Researcher: Which surface of the target does the binder cover? The target is a metallopeptidase family protein from Antarctobacter sp.: MTDVARFYDIAERTIAGFPDPFRAAARAVLLRIVDWPPDTILKDMQIANPLDLTGLYDGVPMTEKSFADPAPFPDTVWLFREPILNEWRDRGDIELDDLIAHVTVHEFAHHFGWSDDDIATIDRWWE

The starting design is a 67-residue minibinder: MKFKLSEQELQQVGFYVYLAEFFFKSMPPEELYELIKKLLKKHYGIDDPDDEEVKELITEVREKFLR

Structure prediction before any mutation:
Amino acid sequence: MTDVARFYDIAERTIAGFPDPFRAAARAVLLRIVDWPPDTILKDMQIANPLDLTGLYDGVPMTEKSFADPAPFPDTVWLFREPILNEWRDRGDIELDDLIAHVTVHEFAHHFGWSDDDIATIDRWWE
Amino acid sequence: MKFKLSEQELQQVGFYVYLAEFFFKSMPPEELYELIKKLLKKHYGIDDPDDEEVKELITEVREKFLR
């Protein structure tokens, strides 16, 4: 019920719901879902508690891409299953699928050039 | 509008309007106008567009990308 396959299913359905041209752009981004943030990511981001990192966009936003870069690294959206489950359990009053979709849209917003601060101004319904 | 956005900038704003609708289905329109004004200043250096200019921009991105 809460395995990685469900997370992929909901995230992929969320992306499929994007209107074009956003859906086409999002398909070029790798989607990776794992149980925990890798230690290298936690160290690089200086995050002490892995439960604080539900997702990550690791890439160059579309607004910052350059033809001068001969071999850009693949853009990747990460979802972290155990931190997401922890937040879902802590909230207690939301559906897991809605939380998965919410984290997915949040991380893809970075691909389109929106910062955490930009997103936070509209992501107030959780408060 | 007294300012012009590139196609890429219009797409960026279009996705932000999509985000707002996704996270806040019932956001009052005036709140969206103020959020868009802040983003225009922060990301594109456009100072103090009036409400009508922002309404026109939102209408344009909805018709172009969200319909």

Modeller: It covers a largely hydrophobic surface of helices and loops, running from target F18, P21 and F22 across V105, A109 and F112 to W114 and I122, beside the acidic D118. The binder's first helix supplies most contacts, flanked by its other two. Every structure and binding outcome here comes from computation, not measurement.

Researcher: What does Y16L do? In helix 1, the tyrosine touches target W114, D118 and I122, and hydrogen-bonds to T121 and the D118 backbone.

Modeller: It is predicted to be neutral, so the starting design remains the current lead. Leucine keeps target W114 and I122 but loses the hydrogen bonds, suggesting that they add little.

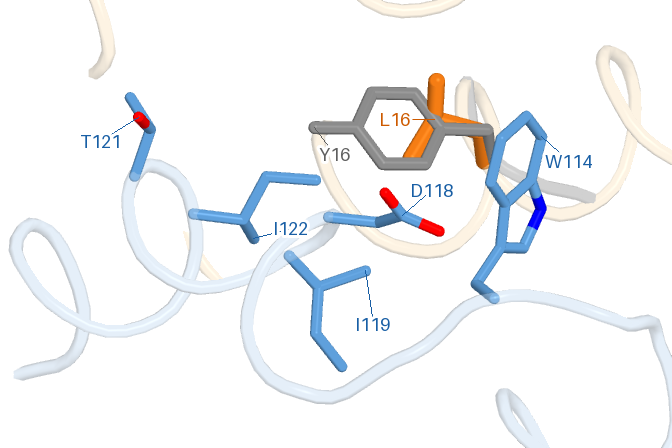
Y16L near target W114, D118, T121 and I122, with the old side chain gray, the new one orange and target residues blue. Only one of the repeated predictions is pictured each time, with dashes for its possible hydrogen bonds; some don't hold up in repeat predictions, and the text doesn't count them.

Researcher: And L39M, in helix 2, where leucine rests against target W114 and D118?

Modeller: Predicted affinity decreases. Methionine retains only target W114, and binder Q12 loses its hydrogen bonds to target G113 and W114. The longer side chain may shift the binder against that loop.

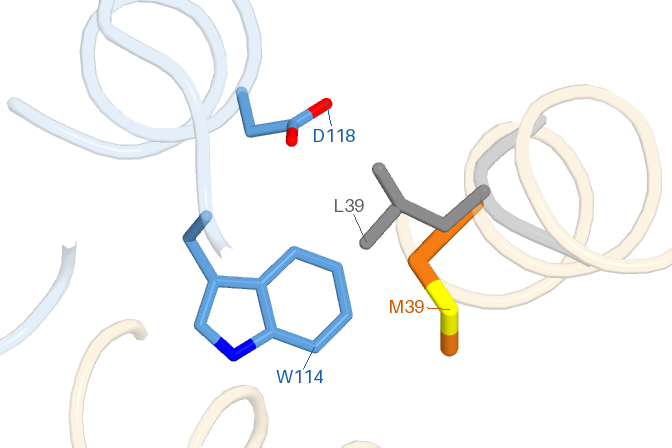
L39M beside target W114 and D118.

Researcher: Q11Y replaces a helix 1 glutamine that touches target P21. What follows?

Modeller: A predicted gain, and this becomes the current lead. Tyrosine lies against target P21, F22, M62 and F112 and hydrogen-bonds to the P21 backbone. Its ring probably buries hydrophobic surface that glutamine leaves uncovered.

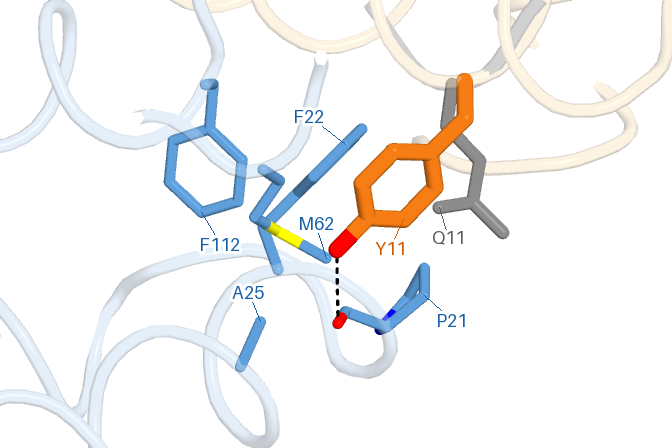
Q11Y among target P21, F22, M62 and F112.

Researcher: What about A20P with Y44N? Binder A20 contacts target I122, while Y44, in helix 2, grazes target W114.

Modeller: The pair is predicted to destabilize the complex greatly. Proline still meets target I122, but asparagine has no stable contact, and binder Q12 loses its hydrogen bonds to the target loop. Proline may distort helix 1, though neither substitution is tested alone.

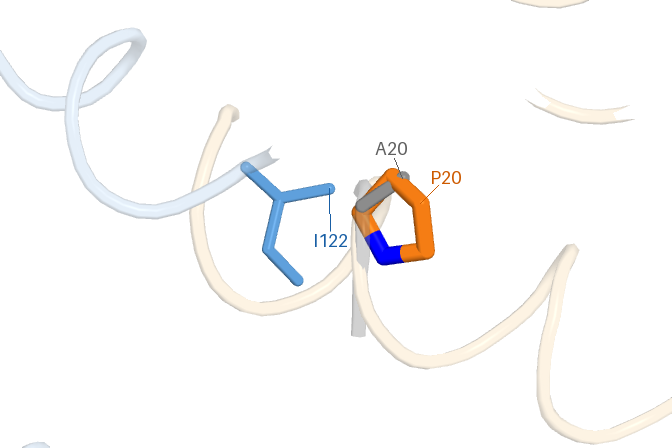
A20P beside target I122.

Researcher: How does Y18E fare? This helix 1 tyrosine covers target F18 and P19.

Modeller: It is predicted to be deleterious. Glutamate keeps target P19 but loses F18, and its charge is probably a poor replacement for a ring on this nonpolar patch.

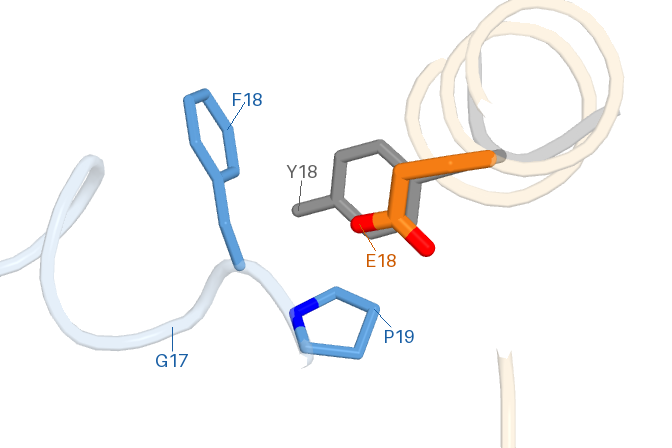
Y18E near target G17, F18 and P19.

Researcher: And F23E, at the end of helix 1, where phenylalanine sits among target H102, V105, H106, I119 and I122?

Modeller: Predicted affinity decreases. Glutamate reaches only target V105, and neighbouring binder F22 loses target A101 and V105. The site appears to prefer hydrophobic bulk to a carboxylate, which is costly to remove from water.

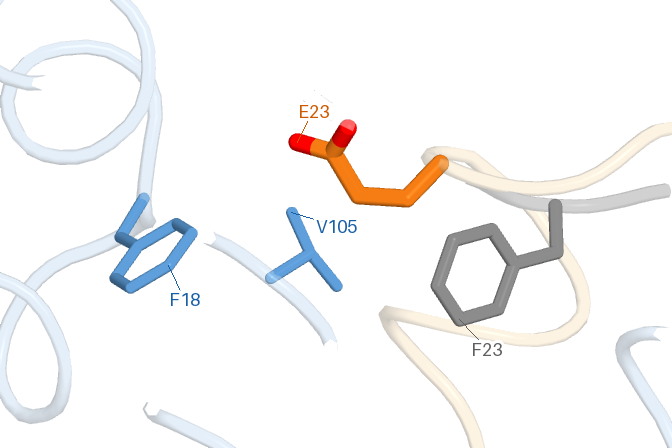
F23E near target F18 and V105, with the old binder laid onto the new pose.

Researcher: In helix 3, binder F65 leans on target P21 and F22. What happens with F65Q?

Modeller: A large predicted loss. Glutamine holds target F22 but not P21, and binder Y11 loses its hydrogen bond to the target backbone. An aromatic ring here may both cover the patch and help position binder Y11.

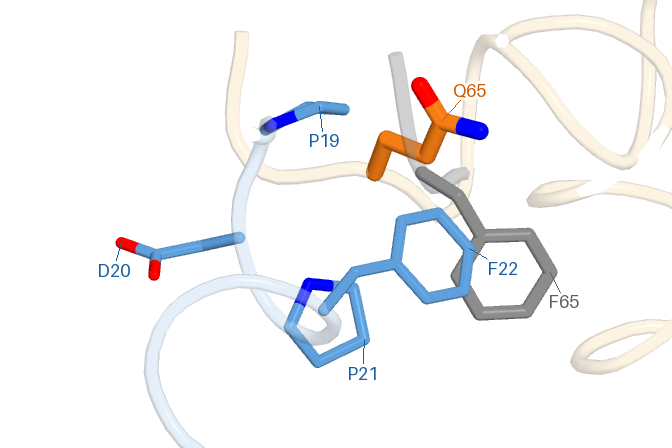
F65Q near target P19, D20, P21 and F22.

Researcher: Suppose Y18I comes with F24Y. Binder Y18 touches target F18 and P19, and the binder's loop residue F24 touches target W125.

Modeller: Together they are predicted to be strongly deleterious. Isoleucine contacts target P19 and F22 but not F18, while the new tyrosine meets target R124. Losing target F18 echoes Y18E and may matter, but the substitutions' effects cannot be separated.

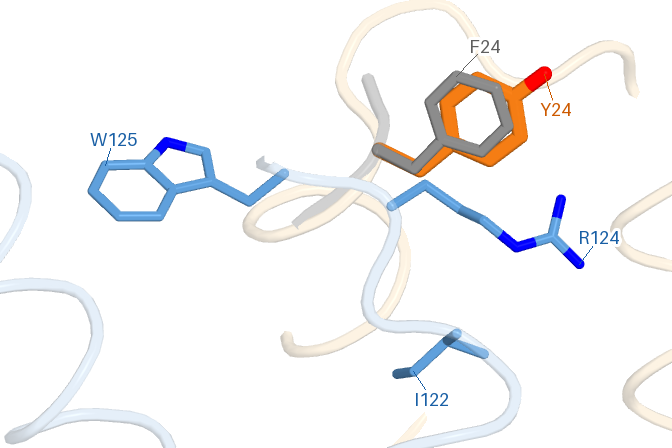
F24Y near target I122, R124 and W125.

Researcher: What of L35M, where the helix 2 leucine only skims target T121 and I122?

Modeller: Predicted affinity is essentially unchanged, and the current lead keeps leucine. Methionine makes fuller contact with both residues, so extra packing at this edge seems to be worth little.

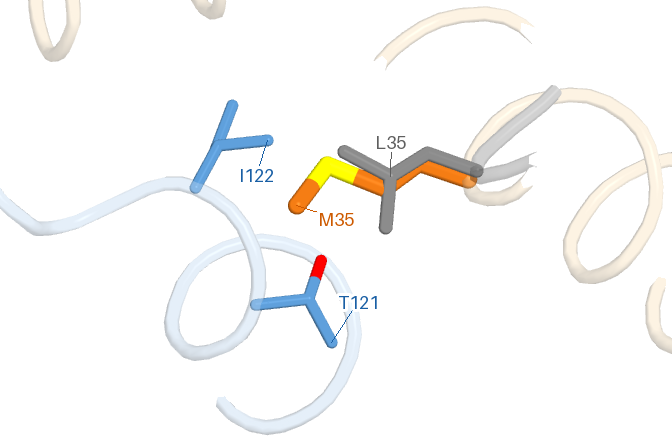
L35M beside target T121 and I122.

Researcher: And A20V with E31D? In the current lead, A20 meets target I122, and E31, in helix 2, meets target W125.

Modeller: This round is predicted to be neutral, so neither is kept. Valine maintains the contact with target I122, while aspartate has no consistent partner. Position 20 apparently tolerates a little more bulk, though opposing effects could cancel.

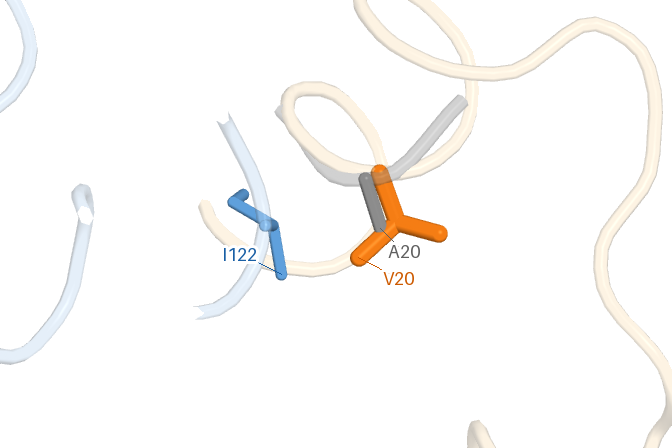
A20V beside target I122.

Researcher: Binder F15, within helix 1, nestles among target F18, F22, A109 and F112. What does F15P do?

Modeller: It is predicted to destabilize the complex severely. No reliable binding arrangement emerges, so new contacts cannot be described. Proline removes the ring and a backbone hydrogen-bond donor, probably harming both the packing and the helix.

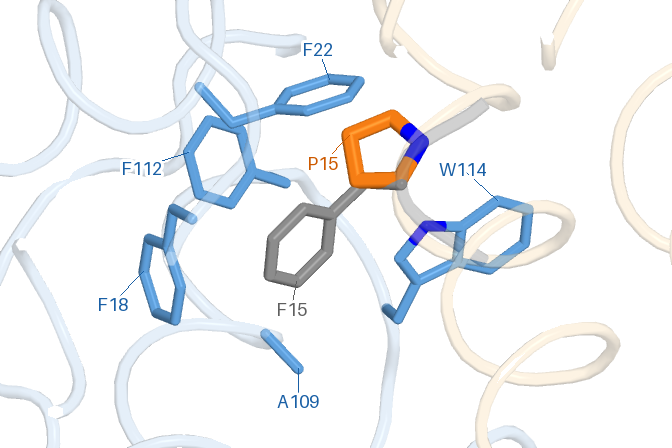
F15P laid onto the earlier design's pose, among target F18, F22, A109, F112 and W114.

Researcher: How about F65Y, changing the ring that lies on target P21 and F22?

Modeller: No appreciable change is predicted, and phenylalanine stays. Tyrosine preserves both contacts. Set beside F65Q, this suggests that the ring matters and an added hydroxyl is tolerated.

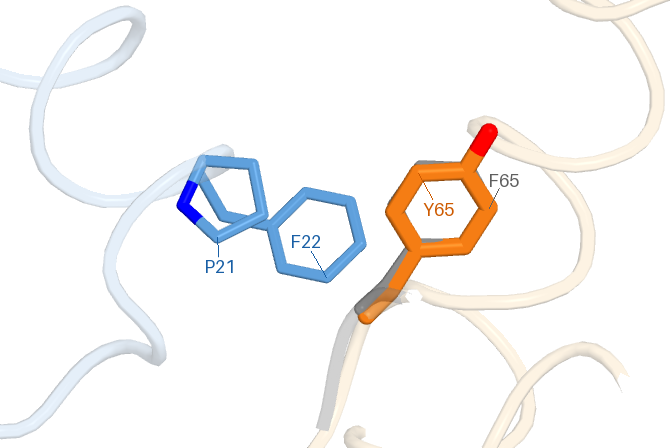
F65Y beside target P21 and F22.

Researcher: What comes of Y11A with F23V? Binder Y11 touches target P21, F22, M62 and F112, and binder F23 touches target H102, V105, H106, I119 and I122.

Modeller: Predicted affinity decreases sharply. Alanine merely brushes target F22, and valine keeps only target H102 and V105. Shrinking both rings likely uncovers hydrophobic surface at both ends of the interface, though each one's share is unknown.

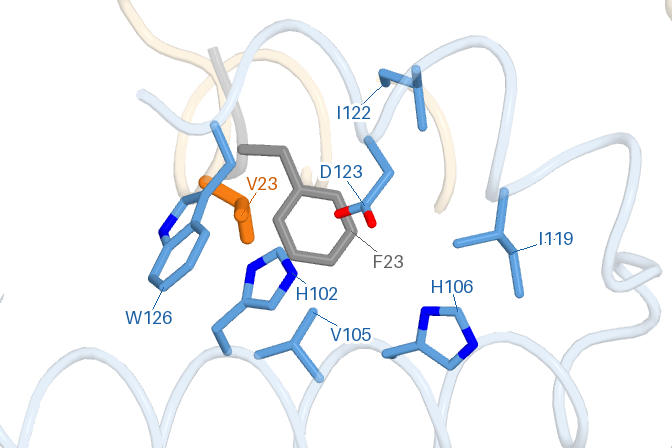
F23V among target H102, V105, H106, I119 and I122.

Researcher: And Q12I with Y18E? In helix 1, Q12 touches target T63 and W114, hydrogen-bonds to the F112 and G113 backbones, and bonds to W114 through its own backbone. Binder Y18 covers target F18 and P19.

Modeller: The predicted loss is large, and the binder cannot be placed with confidence. Y18E alone is milder, which suggests that Q12I adds harm, plausibly because isoleucine's side chain cannot form hydrogen bonds.

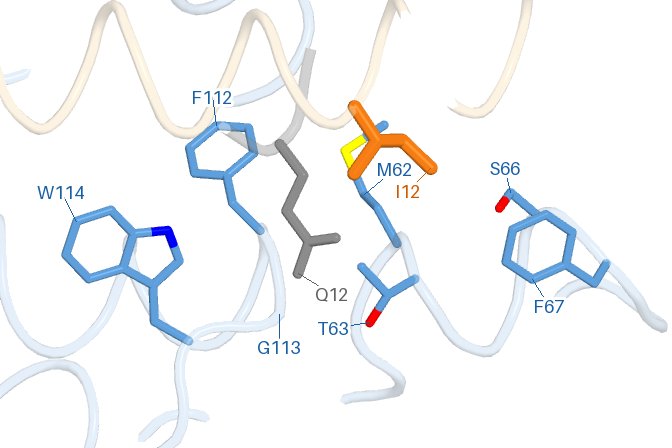
Q12I near target T63, F112, G113 and W114.

Researcher: What about F24D with L35A? Binder F24 rests on target W125, and binder L35 lightly touches target T121 and I122.

Modeller: The pair is predicted to be beneficial and joins Q11Y in the current lead. Aspartate makes no lasting contact, and alanine still only grazes the same residues. Binder F23 trades target H106 for D123, and binder Y16 loses its hydrogen bond to target T121. These contacts do not explain the gain, and neither substitution can be credited alone.

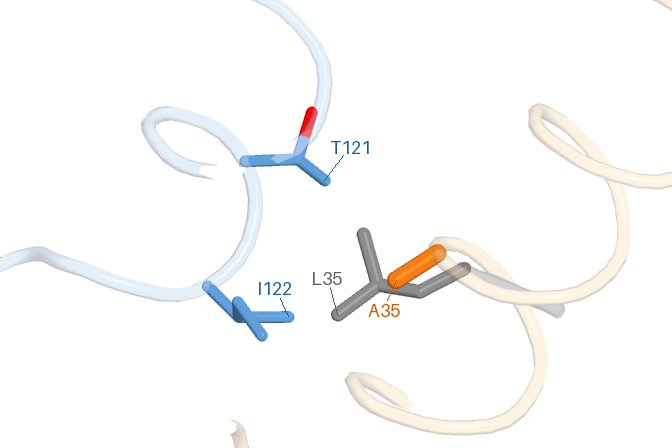
L35A beside target T121 and I122.

Researcher: How do Y16F and L39V fare together? Binder Y16 now contacts target W114, D118 and I122 and hydrogen-bonds to the D118 backbone, while binder L39 contacts target W114.

Modeller: They are predicted to be neutral and are not carried forward. Phenylalanine keeps the packing without the hydrogen bond, and valine touches target W114 and D118. As with Y16L, the hydroxyl looks dispensable.

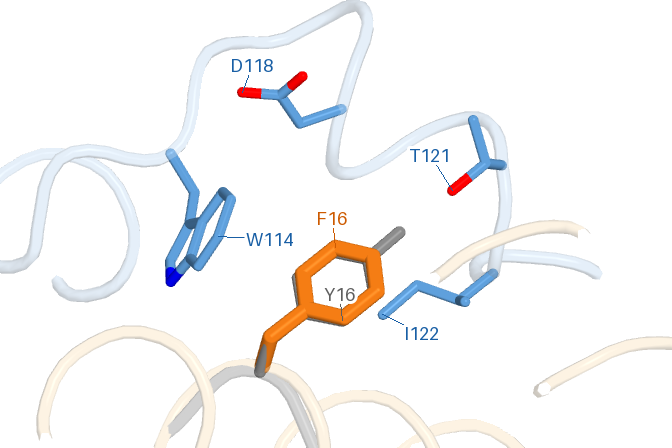
Y16F near target W114, D118, T121 and I122.

Researcher: And F15W with A35M? Binder F15 sits against target F18, F22, A109 and F112, while binder A35 just reaches target T121 and I122.

Modeller: Predicted affinity decreases greatly. Tryptophan keeps those contacts and adds target F108, and methionine settles against target T121 and I122. However, the hydrogen bonds from binder Q12 to the target F112 backbone and from binder K42 to target S115 disappear. The larger ring may wedge the surfaces apart. L35M is neutral in an earlier round, but methionine here could also undo a benefit of alanine, so the cause remains uncertain.

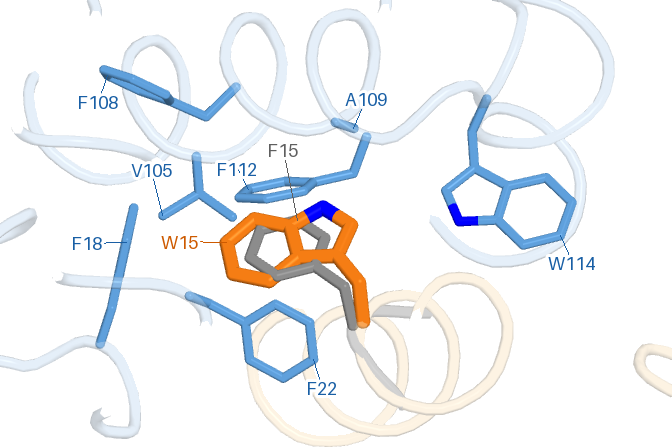
F15W among target F18, F22, F108, A109 and F112.

Researcher: Which design comes out best overall?

Modeller: The one carrying Q11Y, F24D and L35A, with a confidently modelled interface and a large predicted gain over the start: MKFKLSEQELYQVGFYVYLAEFFDKSMPPEELYEAIKKLLKKHYGIDDPDDEEVKELITEVREKFLR

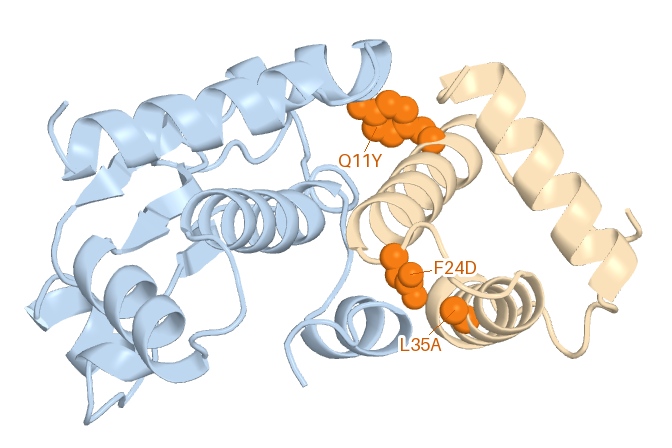
The whole final complex, with the target pale blue, the binder pale orange and the side chains changed by Q11Y, F24D and L35A as orange spheres.

Researcher: What does this target want from a binder?

Modeller: The predictions favor a helix with an aromatic face: binder Y11 against target P21, F22, M62 and F112, binder F15 among target F18, F22, A109 and F112, binder Y18 over target F18 and P19, and binder F23 between target H102, V105 and I122. Phenylalanine or tyrosine at binder position 65 completes the cover over target P21 and F22. They also favor keeping binder Q12 to hydrogen-bond with the target loop. Binder K42 and H43 pair with target D118, though neither is varied.

Binder position 16 accepts leucine or either of the rings tried. Aspartate at 24 and alanine at 35 are favored as a pair, despite making little contact. The predictions disfavor designs with proline in helix 1, glutamate at 18 or 23, glutamine at 65, methionine at 39, or small side chains at both 11 and 23. Extra bulk also needs care, since the design with tryptophan at 15 reaches further across the target yet is predicted to bind far less well.